# Changing a nanobody against a mycobacterial AB hydrolase-1 domain-containing protein

The target is an AB hydrolase-1 domain-containing protein from Mycobacterium: MISNLVLVHGGGMGAWVWDQTVAALATRTDRVRCLAVDVPGCGTKRGRDTSSLDVDDIADELVREIVAVGMEHVVVVGRS

The starting nanobody, numbered sequentially along its chain: EVQLQASGGGFVQPGGSLRLSCAASGATISTILIGWFRQAPGKEREFVSAIDSGSGSTHYYADSVKGRFTISRDNSKNTVYLQMNSLRAEDTATYYCAWLRKEGYYYSWSYWGQGTQVTVSS

All structures and binding effects here are a model's predictions, presumably reasonable but not measured.

1. How would Y107R, in the binder's CDR3, change the interaction with the target? Result: It is predicted to weaken it. Y107 hydrogen-bonds to target D19, rests against D19, V22 and C34, and pairs its backbone with C34. The arginine variant cannot be placed reliably. A positive charge might seem to suit D19, but the site probably needs the ring's flat surface.

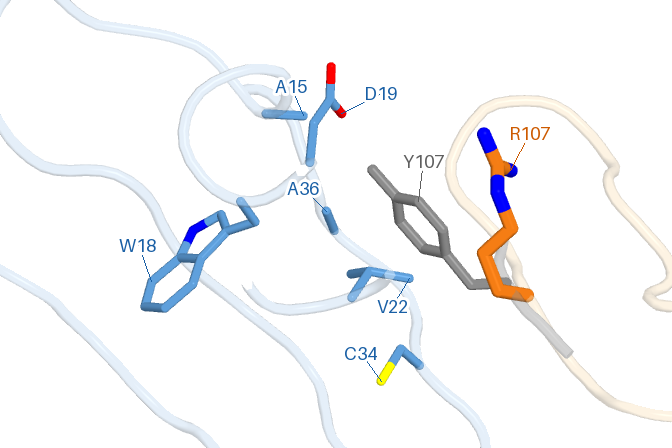
Y107R near target D19, V22 and C34, with the old side chain gray, the new one orange and target residues blue. Dashes in these pictures mark polar contacts in a single prediction; the text follows the consensus of the predictions, so the two can differ.

2. Weaker or stronger: the binder with L33E, in CDR1? Result: Much weaker, by prediction. Binder L33 lies against A23 on a target helix, and with glutamate no dependable binding arrangement emerges. Alanine's methyl group offers a charge no partner, which likely makes glutamate costly to bury.

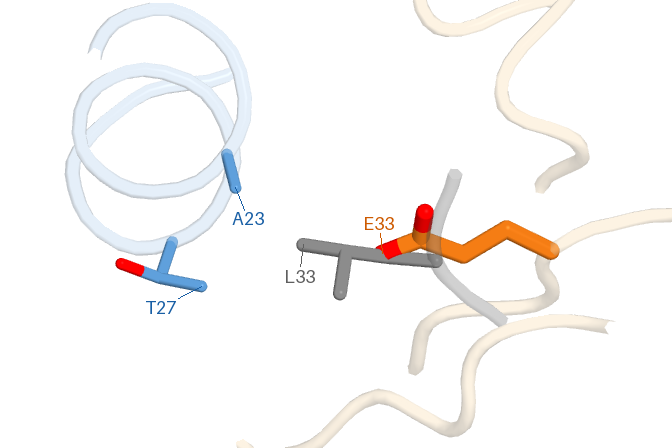
L33E beside target A23 and T27.

3. Is L100I, in CDR3, bad news for binding? Result: Yes, predicted binding suffers. Binder L100 touches the target's helical A26, while the variant's position on the target is uncertain. Isoleucine is just as greasy but branches closer to the backbone, so shape probably matters here.

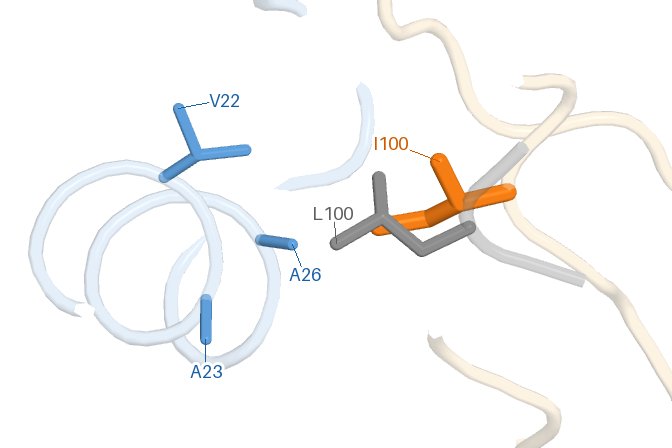
L100I with target V22, A23 and A26.

4. Does Y105V, in CDR3, compromise binding? Result: Yes, modelled binding is compromised. Binder Y105 covers target A15, W16 and A36 and forms a backbone hydrogen bond with A36. The model finds no convincing fit for the variant, perhaps because valine is too short to span helix and strand.

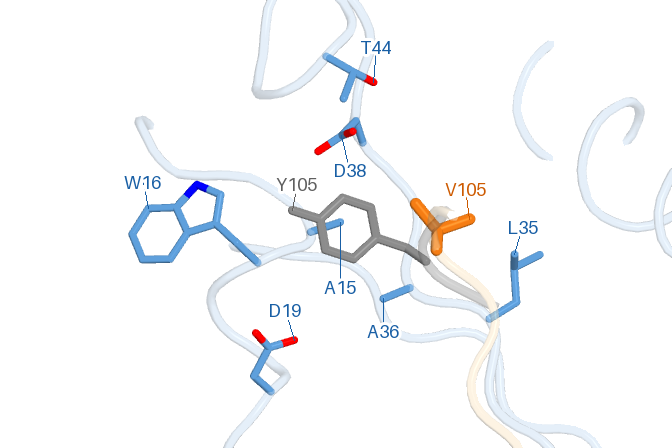
Y105V near target A15, W16 and A36.

5. Can you tell whether I32Y, in CDR1, improves or worsens binding? Result: It greatly improves predicted binding. Binder I32 only grazes target D19 and A23, whereas tyrosine lies against both and hydrogen-bonds to the D19 backbone. Binder Y60 also gains contact with A23, while Y107 stops pressing on D19 but keeps its hydrogen bond. The larger ring seems to fill unused space along the helix. This variant becomes the current lead.

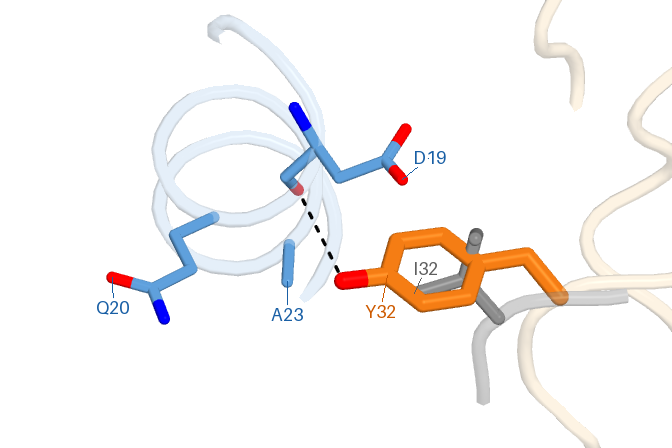
I32Y beside target D19, Q20 and A23.

6. Would Y32K make this binder worse or better? Result: Far worse, the model predicts. Y32's contacts with target D19 and A23 give way to a complex that cannot be modelled with confidence. Lysine could in principle pair with D19, but a flexible charged chain appears a poor substitute for the ring and its hydroxyl.

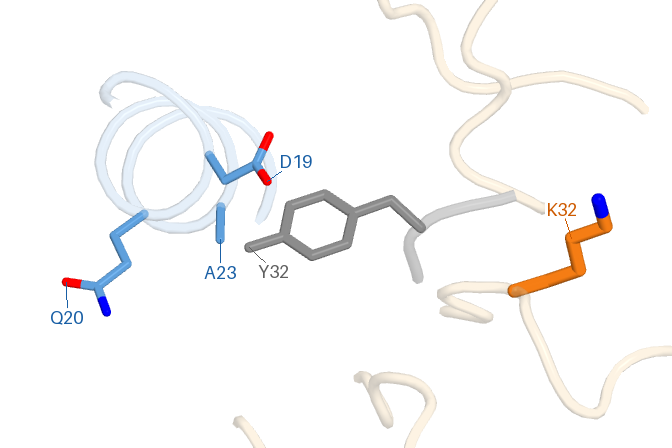
Y32K laid onto the earlier design's pose, with target D19, Q20 and A23.

7. How would K102R, in CDR3, change the interaction? Result: It likely wouldn't change predicted binding. Lysine and arginine both form a salt bridge with target D19, suggesting that either long, positive side chain serves. The current lead keeps K102.

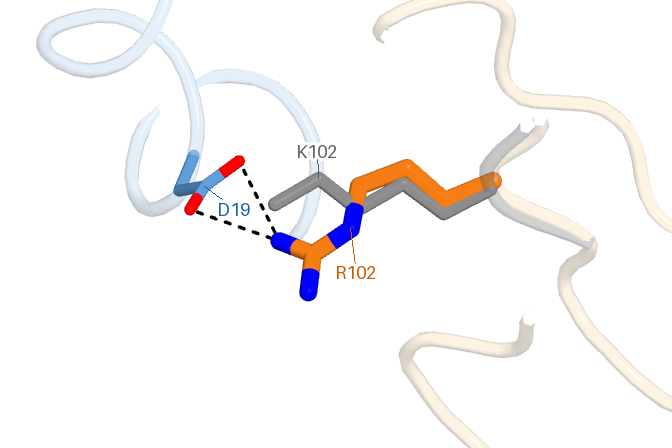
K102R next to target D19.

8. Weaker or stronger: the binder with Y105V, now that Y32 is present? Result: Much weaker in the prediction. Valine keeps the backbone bond and side-chain contact with target A36 and picks up L35, but it loses A15 and W16. Binder Y106 also loses touch with L35. Holding the strand apparently does not make up for releasing the helix.

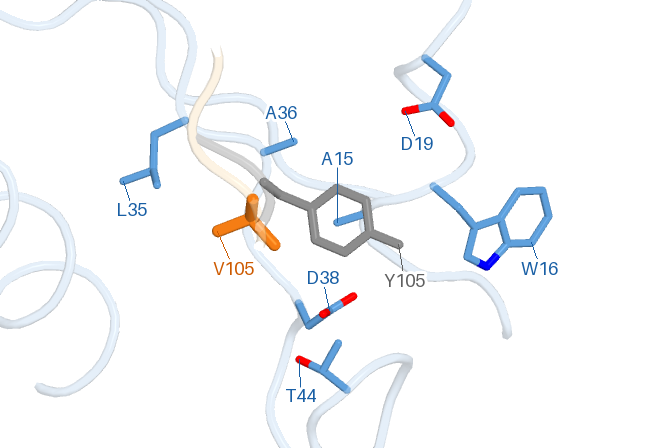
Y105V with target A15, W16, L35 and A36.

9. Is Y105R bad news for binding? Result: Yes, binding is expected to suffer, though less than with valine in the current lead. Arginine is long enough to retain target A15 and A36, and the backbone bond survives, but W16 is lost. Both replacements thus suggest that tyrosine's contact with that tryptophan is valuable.

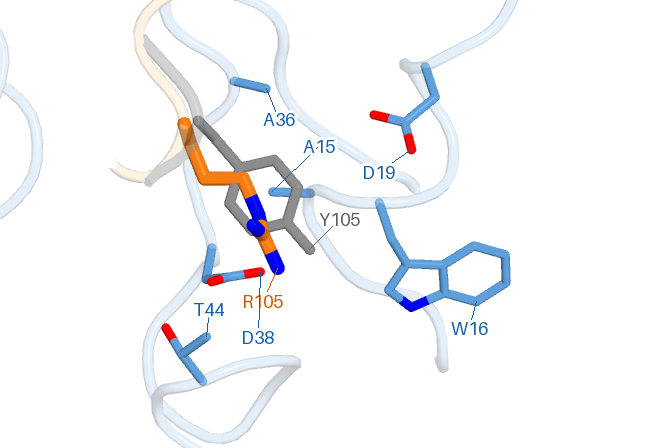
Y105R near target A15, W16 and A36.

10. Does K102Y compromise binding? Result: Yes, computed binding falls. The salt bridge to target D19 disappears, and tyrosine finds no lasting contact of its own. A salt bridge appears elsewhere, between binder E44 and target R31, without rescuing the variant. Since arginine is tolerated, position 102 probably needs positive charge.

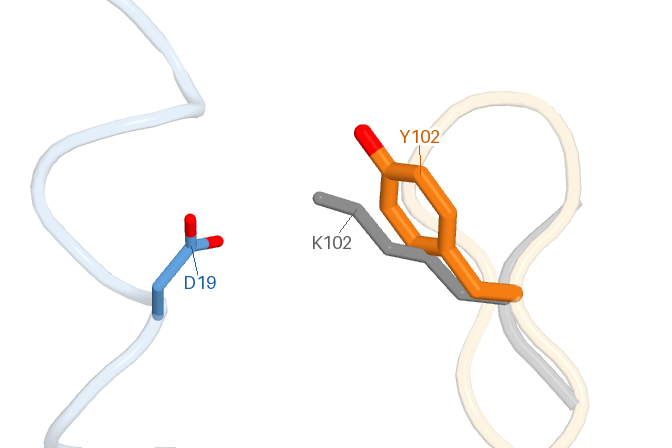
K102Y next to target D19.

11. Can you tell whether Y106V, in CDR3, improves or worsens binding? Result: It sharply worsens predicted binding. Binder Y106 spreads over target R33, L35, V69 and M71, while valine reaches only R33 and V69. Neighboring binder Y105 also loses target W16. Valine seems to give up surface and disturb the loop while adding nothing in return.

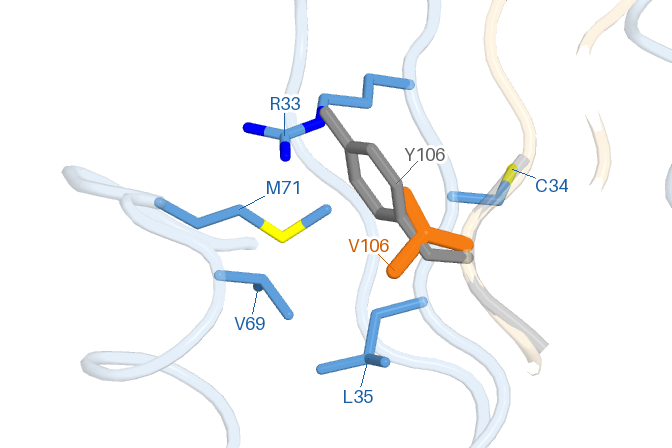
Y106V among target R33, L35, V69 and M71.

12. Would Y107D make this binder worse or better? Result: Much worse, as modelled. Y107 hydrogen-bonds to target D19 and sits against V22 and C34, but the aspartate variant has no trustworthy placement. As with arginine, the ring is gone, and a negative charge near D19 may add repulsion.

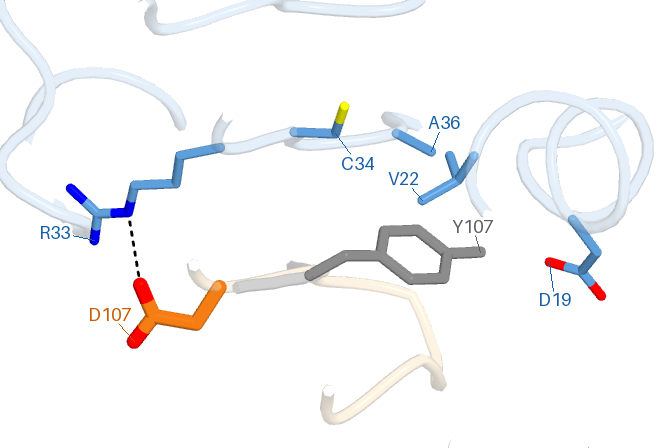
Y107D with target D19, V22 and C34.

13. How would L33T change the interaction? Result: It is expected to weaken it greatly. Binder L33 meets target A23, and with threonine the model settles on no clear complex. Threonine is uncharged, so glutamate's charge is probably not the whole story: this position seems to need leucine's nonpolar bulk.

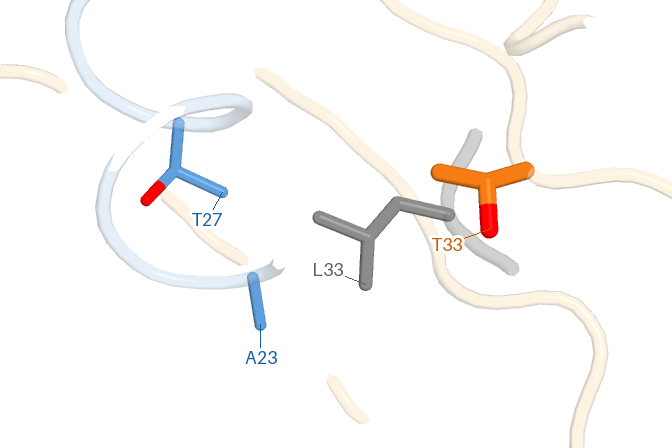
L33T beside target A23 and T27.

14. Weaker or stronger: the binder with Y106D? Result: Stronger, by prediction. Aspartate gives up the ring's contacts with target V69 and M71, but stays against L35 and forms a salt bridge with R33 on the strand. Valine also shrinks this side chain and fares badly, so the charge pairing is the likely source of the gain. This variant becomes the current lead, carrying Y32 and D106.

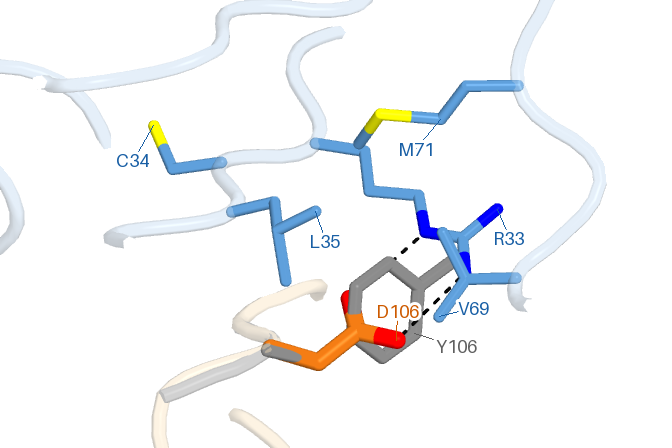
Y106D among target R33, L35, V69 and M71.

15. Is A50S, in CDR2, bad news for binding? Result: Yes, predicted binding drops. Binder A50 just brushes target T27, and serine makes no consistent contact. Further off, binder L100 loses its contact with target A26, and binder W109 loses its hydrogen bond to the A26 backbone. The added hydroxyl may unsettle these residues, though the contacts do not show how.

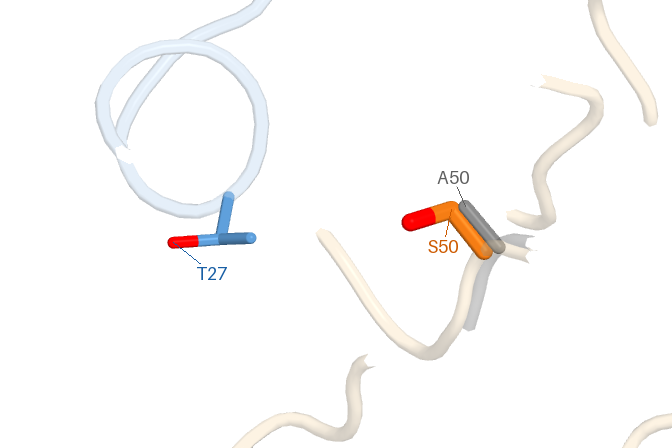
A50S near target T27.

16. Does L100I compromise binding with Y32 and D106 in place? Result: Yes, modelled binding is badly compromised. Leucine sits firmly against target A26, whereas isoleucine hardly reaches it. This supports the earlier inference that the position depends on side-chain shape as well as greasiness.

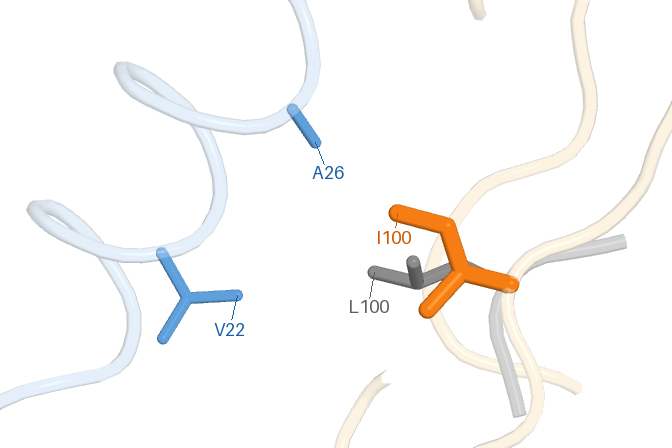
L100I with target V22 and A26.

The best design overall carries I32Y+Y106D. Its interface is modelled with confidence, and it is predicted to bind far better than the starting nanobody.

Its sequence is: EVQLQASGGGFVQPGGSLRLSCAASGATISTYLIGWFRQAPGKEREFVSAIDSGSGSTHYYADSVKGRFTISRDNSKNTVYLQMNSLRAEDTATYYCAWLRKEGYDYSWSYWGQGTQVTVSS

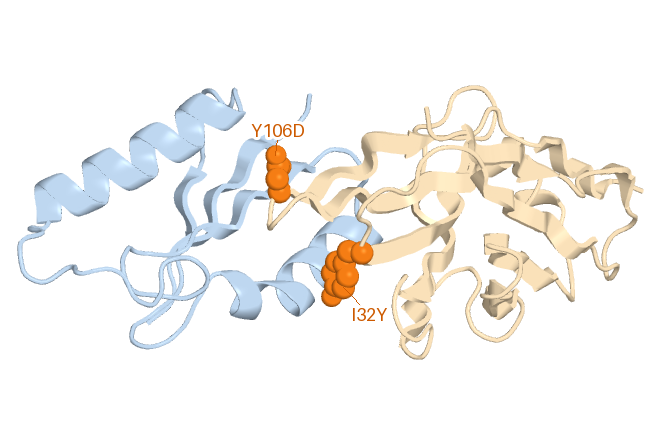
The whole final complex, with the target pale blue, the binder pale orange and the side chains that differ from the start as orange spheres.

Along the target's helical surface, the predictions favor well-fitted rings and nonpolar side chains. They want tyrosine at binder position 32 against target D19 and A23, and leucines at binder 33 and 100 against target A23 and A26. Binder Y105 and Y107 bridge helix and strand: their rings reach target W16 and V22 respectively, while their backbones pair with A36 and C34.

Charge is favored in particular places: lysine or arginine at binder 102 for target D19, and aspartate at binder 106 for target R33. The modelled interface also uses binder W109 at target A26, binder F47 and Y60 at target T27, and binder F37, R45 and W112 around target D30, though no variant tests these positions.

The predictions argue against trading the tyrosines at binder 32, 105 or 107 for charged or small residues, even with D19 close by. They also disfavor polar side chains at binder 33 and 50, isoleucine at 100, loss of the charge at 102, and a small side chain at 106 that cannot pair with target R33.